# Side-chain replacements in a nanobody modelled against Deinococcus YqeK

Target, the bis(5'-nucleosyl)-tetraphosphatase (symmetrical) YqeK: MGMDGAAWLAALQRDFPPSGTLAADVDALFAAHGREVTREHVPRVAHEALGLAQRFGVDPLAAQTAALLHDVGGIVSGARMPALCGGLGVPIVPEERQVPMLLHAKLSVVLARELYGVTDTGVLQAVRFHTTLHARPTPLDRVVFLADKLEWDQGGVPPTTPIC

Starting binder, a 124-residue nanobody (VHH): QVQLQESGGGLVQAGDSLRLSCAASGRTSSIAGTGWFRQAPGKEREFVAGIGSLLGRAHYADFVKGRFTISRDNVKNTVYLQMNSLKPEDTAVYYCAAQEEFFSLIDENDYDYWGQGTQVTVSS

In silico complex, binder last:
């Protein structure tokens, strides 16, 4: 019997081995999976996160790393995310069964930790909760959340709307 | 739920080797990573080594300096810590820990299940 989740990760490691240049690795991964909107989005989030980190005294490398990795789980289609999470041993809560795209954040953490070797708790946490802040967000969590939100919302959010 | 049982501790002399085992039972398919931590008398518990469940990527504390190796046997649901060139400073209770989510392998606060610990004593 194959190890569906482990086999999936092993194939990614074989086909897209980390090069040491995270931005290029992530770009290649999105390109190969036809994720062109996300491929354009992620570098802009990383740029925003770097600026916010400098302004608010947050580690810029950690912010950039989290921003580059925050959506890598999106290489998996929403329809396939629940089955893949089951094969990986990633728990799924009822809210995530209702809105499977929420699982992209958990899959992004799996890739960050397992494929890219991230050990920084703050980076992994910021990736995990970048879509919805948890109850006690760190400054890094807020930087990544805000950078992501600003990049998505700039076309639809009036300039006078507060961003808290 | 997951249960962890450490074994392999004991009293050895400086320079000796020991292999610790951590046998997991229960819902072992939910384990995202396994780590070894240690606590010497009067000190805080500290990370020693960790291993991911999917690709088997290992991480080590700086004080290990290549003396310890973490490995995994998925058939036996057992994680090992091979400890070579033991020093008196390695004297501690060694704890195995497992996490359900793919958070940091090096942060004790990211671990959900803990064994009871096994004593390692290294005499000079």

The site is a largely helical surface of the target that includes Leu9, Leu88, Val110, Arg113, Glu114 and Thr121, bordered by loop residues Val90, Gly117 and Thr119. The nanobody meets it mainly through CDR2 and CDR3. All structures and binding effects here come from computation, and none has been measured.

Numbering is sequential along each chain, not by an antibody scheme, and residues are the binder's unless assigned to the target. Each mutant is built on and compared with the working design, the best one so far.

## 1. Ser53Arg/Glu101Gly

Ser53 in CDR2 only grazes target Glu114, and Glu101 in CDR3 only grazes target Pro91. The pair of replacements makes for a better predicted binder and becomes the working design. Arg53 hydrogen-bonds to the backbone of target Leu88, while Gly101 lies at the fringe of target Arg113. Arginine's reach may help, as may the removal of an acid, but the effects are not separated.

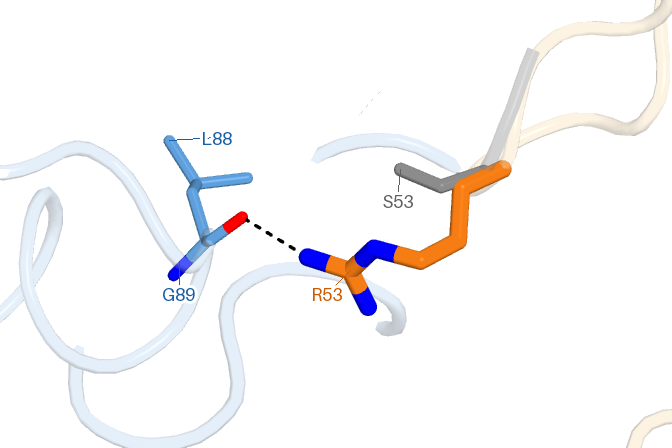
Ser53Arg beside target Leu88 and Gly89, with the old side chain gray, the new one orange and target residues blue. These views use one predicted model apiece and draw its polar contacts as dashes; the description keeps to bonds found in a majority of the models.

## 2. Gly56Arg/Ile106Pro

Gly56 in CDR2 makes marginal contact with target Glu114, and Ile106 in CDR3 rests against target Thr119. The modelled grip of this mutant loosens greatly, and it is dropped. No reliable pose emerges. Losing glycine's flexibility or imposing proline's rigid backbone could each distort a loop.

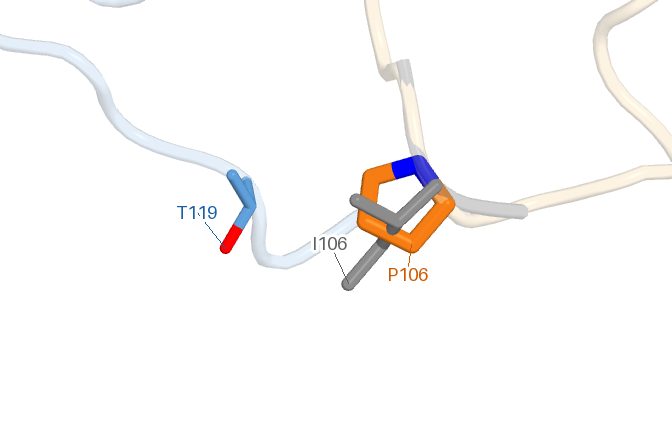
Ile106Pro near target Thr119, overlaid on the earlier design's pose.

## 3. Phe102Met/Leu105Phe

In CDR3, Phe102 contacts target Val90, Val110, Arg113 and Glu114, and Leu105 lies against target Arg113. Carrying both replacements, the binder forms a far weaker predicted interaction than the working design, which is retained. The mutant cannot be placed with confidence. Methionine may fill the ring's space poorly, or phenylalanine may crowd position 105.

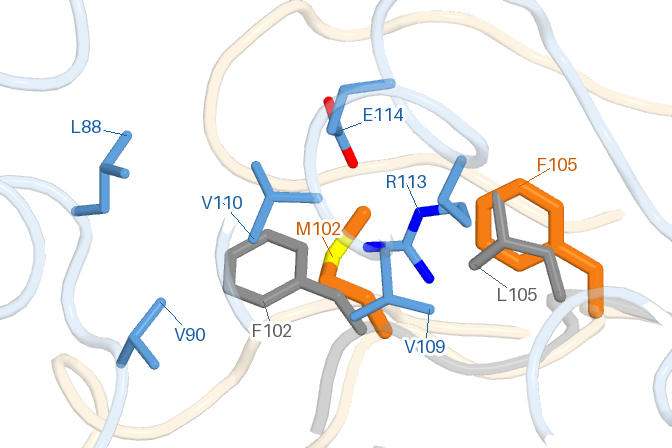
Phe102Met/Leu105Phe overlaid on the earlier pose, with target Val90, Val110, Arg113 and Glu114.

## 4. Ala32Leu/Arg57Tyr

The backbone of Ala32 in CDR1 hydrogen-bonds to target Arg113. Arg57 in CDR2 bonds to the backbone of target Glu114 and Leu115 and contacts target Gly117. The mutant behaves as a compromised binder in the model and is set aside. Leu32 keeps its backbone bond, but Tyr57 retains only the Gly117 contact, and Leu54 stops packing against target Glu114. The lost bonds are a likely cause, since tyrosine cannot match arginine's several hydrogen-bond donors.

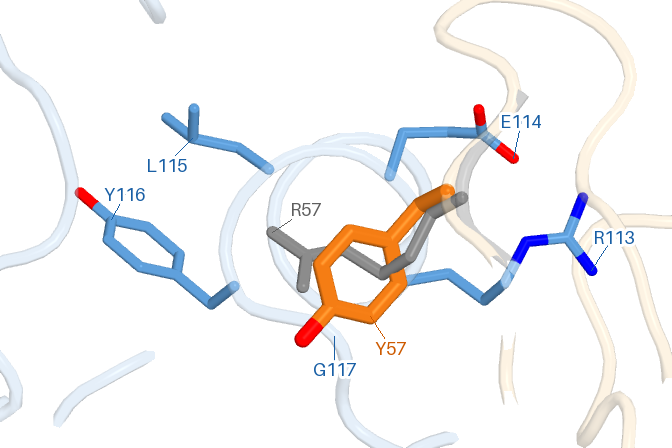
Arg57Tyr beside target Glu114, Leu115 and Gly117.

## 5. Leu54Asn/Leu105Lys

Leu54 in CDR2 packs against target Ala6, Leu9 and Glu114, and its backbone bonds to the last of these. Leu105 contacts target Arg113. The predicted result is much poorer binding, so the working design stands. No dependable pose is found. Asparagine brings a polar group to a largely nonpolar patch, and lysine puts positive charge beside an arginine; either could be costly.

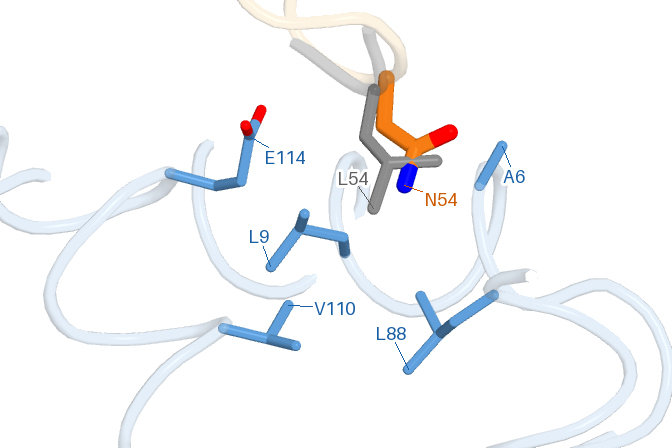
Leu54Asn overlaid on the earlier pose, near target Ala6, Leu9 and Glu114.

## 6. Phe103Tyr/Asp110Tyr

In CDR3, Phe103 bonds through its backbone to target Arg113 and contacts target Arg128, while Asp110 hydrogen-bonds to target Thr121. The two tyrosines appear favorable to predicted binding and enter the working design. Tyr103 keeps the backbone bond but not the Arg128 contact. Tyr110 packs against Thr121, and Leu55 gains contact with target Leu115. A ring covering the threonine may be worth more than an exposed hydrogen bond, although neither replacement is tested alone.

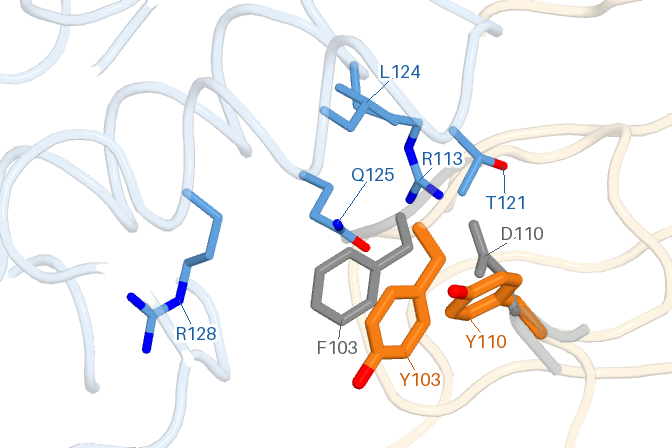
Phe103Tyr/Asp110Tyr with target Arg113, Thr121 and Arg128.

## 7. Ser104Asn

Ser104 in CDR3 hydrogen-bonds to the backbone of target Thr119 and sits against target Thr121. Asparagine here makes for a far worse predicted binder and is not kept. The model settles on no convincing pose. Asparagine can also form hydrogen bonds, so the difficulty is probably its greater size or different geometry.

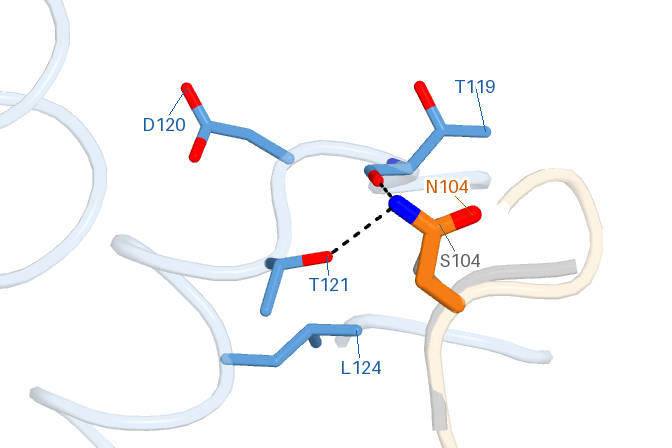
Ser104Asn beside target Thr119 and Thr121.

## 8. Leu54Asn

Leu54, which contacts target Ala6, Leu9 and Glu114, is now replaced alone. The predicted grip loosens, and leucine stays. Asn54 keeps the backbone bond to Glu114 but packs only against Leu9, and Leu55 loses target Leu115. The patch seems to prefer a nonpolar side chain. The loss is milder than in mutant 5, which implicates Lys105 there, although the working design has since changed.

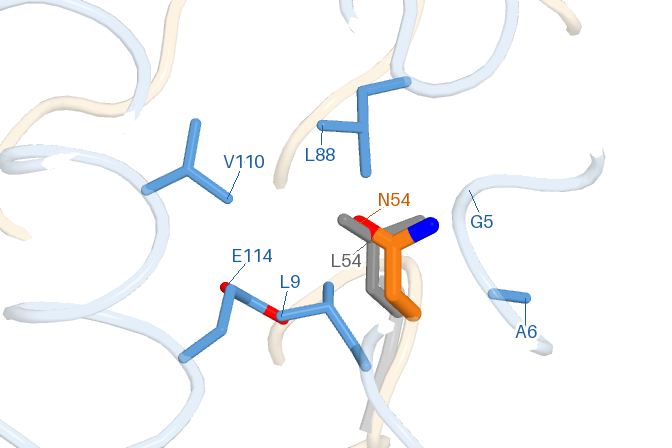
Leu54Asn near target Ala6, Leu9 and Glu114.

## 9. Ala32Val/Leu55Ile

Ala32 makes its backbone bond to target Arg113. Leu55 in CDR2 contacts target Leu9, Ala10, Gln13, Glu114 and Leu115, with a backbone bond to Glu114. Carrying this pair, the binder forms a computed interaction that roughly matches that of the working design, which remains in place. Val32 keeps its bond. Ile55 packs only against Leu9, Ala10 and Glu114, and positions 54 and 55 both lose their backbone bonds to Glu114. The contacts do not explain why these losses cost so little.

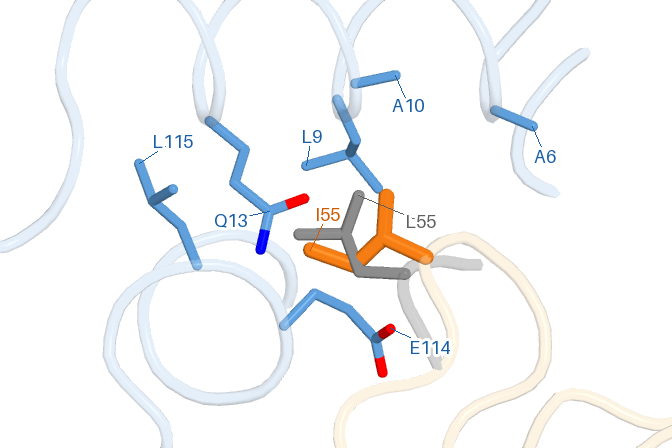
Leu55Ile among target Leu9, Ala10, Gln13, Glu114 and Leu115.

## 10. Ser104Pro

Ser104, bonded to the backbone of target Thr119 and touching target Thr121, is again replaced alone. The mutant behaves as a severely compromised binder in the model and is discarded. Its placement is uncertain. Proline has no hydrogen-bond donor and constrains the loop. Together with the asparagine result, this suggests that the position needs a small donor.

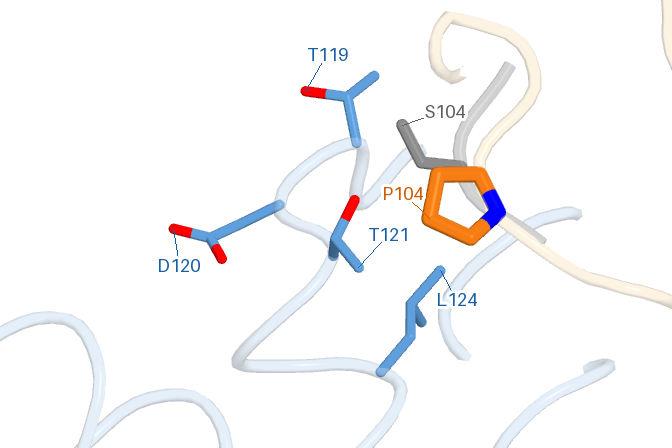
Ser104Pro beside target Thr119 and Thr121.

## 11. Leu54Phe

Leu54 lies against target Ala6, Leu9 and Glu114. With phenylalanine in its place, the prediction is improved binding, and the replacement is carried forward. Phe54 preserves those contacts and the backbone bond to Glu114, and also reaches target Leu88, although Arg53 loses its bond to that residue. The larger ring probably fills the nonpolar patch more completely, consistent with the opposite effect of asparagine.

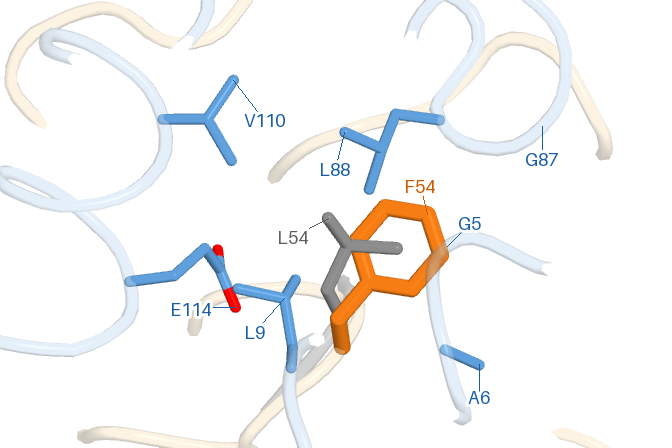
Leu54Phe among target Ala6, Leu9, Leu88 and Glu114.

## 12. Arg57Lys/Leu105Tyr

Arg57 bonds to the backbone of target Glu114 and Leu115, and Leu105 rests on target Arg113. The combination appears strongly unfavorable to predicted binding and is not adopted. Lys57 bonds to target Gln13 and the Leu115 backbone, but no longer to Glu114. Tyr105 still packs against Arg113 and hydrogen-bonds to it and to Glu114. Meanwhile, Phe54 loses its bond and packing with Glu114, and Ile106 leaves target Thr119. The new bonds may come at the price of unseating both loops.

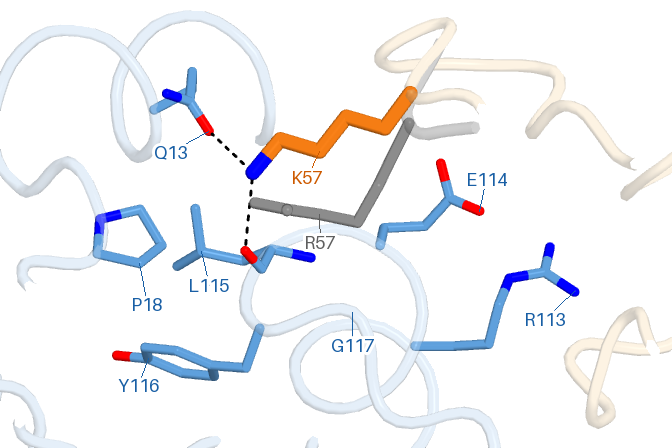
Arg57Lys near target Gln13, Glu114, Leu115 and Gly117.

## 13. Gly33Ser/Phe102Ile

Gly33 in CDR1 only brushes target Arg113, while Phe102 contacts target Val90, Val110 and Glu114. The pair makes for a much worse predicted binder, leaving the working design unchanged. Ser33 bonds to Arg113, and Ser104 and Asp107 gain contacts with target Thr121. However, Ile102 packs only against Val110 and Arg113, Phe54 loses its hold on Glu114, and Leu55 loses target Leu115. Isoleucine may be too short to span the ring's site, though Ser33 could also shift the fit.

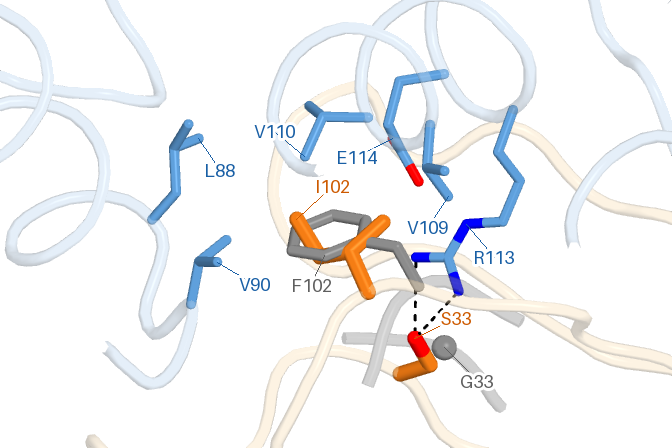
Gly33Ser/Phe102Ile with target Val90, Val110, Arg113 and Glu114.

## 14. Phe54Leu/Tyr110Asn

Phe54 contacts target Ala6, Leu9, Leu88 and Glu114, and Tyr110 lies against target Thr121. The modelled grip loosens sharply, and both rings are retained. Leu54 keeps its backbone bond but loses Ala6 and Leu88, and Asn110 scarcely reaches Thr121. Mutant 11 already favors phenylalanine at 54; the larger effect here suggests that Tyr110 also contributes.

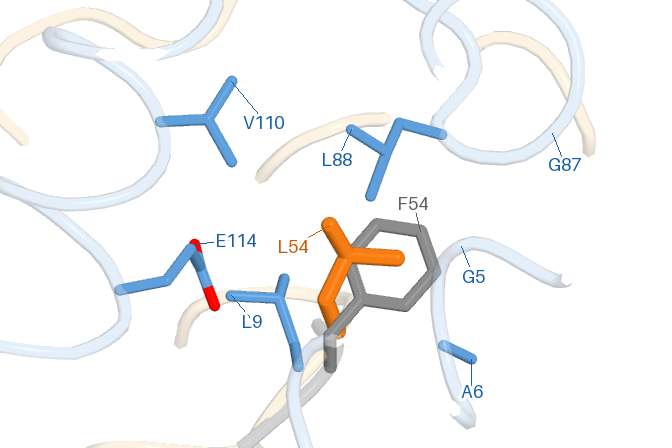
Phe54Leu near target Ala6, Leu9, Leu88 and Glu114.

## 15. Leu55Asp/Leu105Ala

Leu55 packs against target Leu9, Gln13, Glu114 and Leu115, and Leu105 against target Arg113. Carrying these replacements, the binder forms a far weaker predicted interaction, and the mutant is dropped. No trustworthy pose results. Aspartate would put negative charge among leucines and beside a glutamate, while alanine would leave Arg113 less covered.

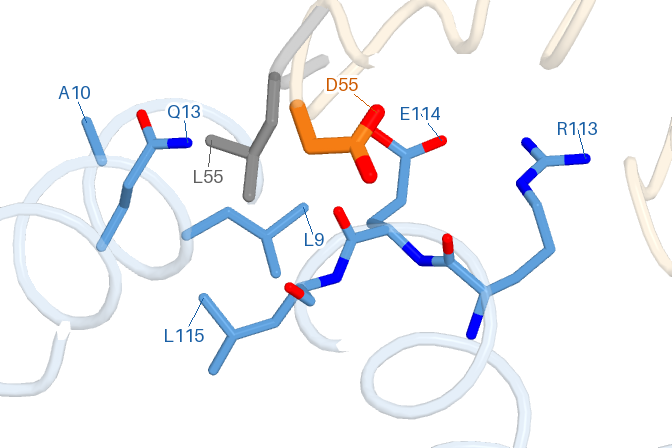
Leu55Asp overlaid on the earlier pose, near target Leu9, Gln13, Glu114 and Leu115.

## Final design and the preferences of the site

The best design is mutant 11, which carries Ser53Arg/Leu54Phe/Glu101Gly/Phe103Tyr/Asp110Tyr. It has a confidently modelled interface and is predicted to bind far better than the starting nanobody.

Final sequence: QVQLQESGGGLVQAGDSLRLSCAASGRTSSIAGTGWFRQAPGKEREFVAGIGRFLGRAHYADFVKGRFTISRDNVKNTVYLQMNSLKPEDTAVYYCAAQEGFYSLIDENYYDYWGQGTQVTVSS

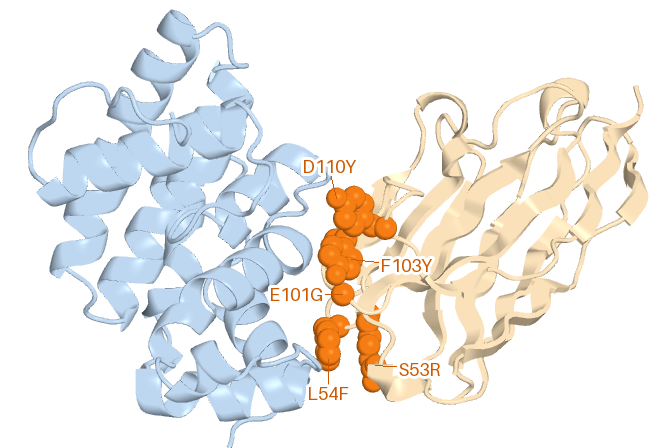
The whole final complex, with the target pale blue, the binder pale orange and side chains that differ from the start as orange spheres.

In CDR2, the predictions favor an aromatic ring at 54 against target Ala6, Leu9 and Leu88, an aliphatic side chain at 55, and arginine at 57 to engage the backbone of target Glu114 and Leu115. In CDR3, they favor phenylalanine at 102 over target Val90 and Val110, serine at 104 for the backbone of target Thr119, leucine at 105 against target Arg113, and tyrosine at 110 against target Thr121. Arg113 also bonds to Gln99 and to the backbone at 32 and 103.

The evidence is most direct at 54 and 104, where single replacements argue against asparagine at either position and proline at 104. The other preferences rest on paired changes: every mutant altering 102 or 105 fares far worse in the model, as does the one with an acid at 55. The predictions also discourage adding hydrogen bonds at the expense of existing packing.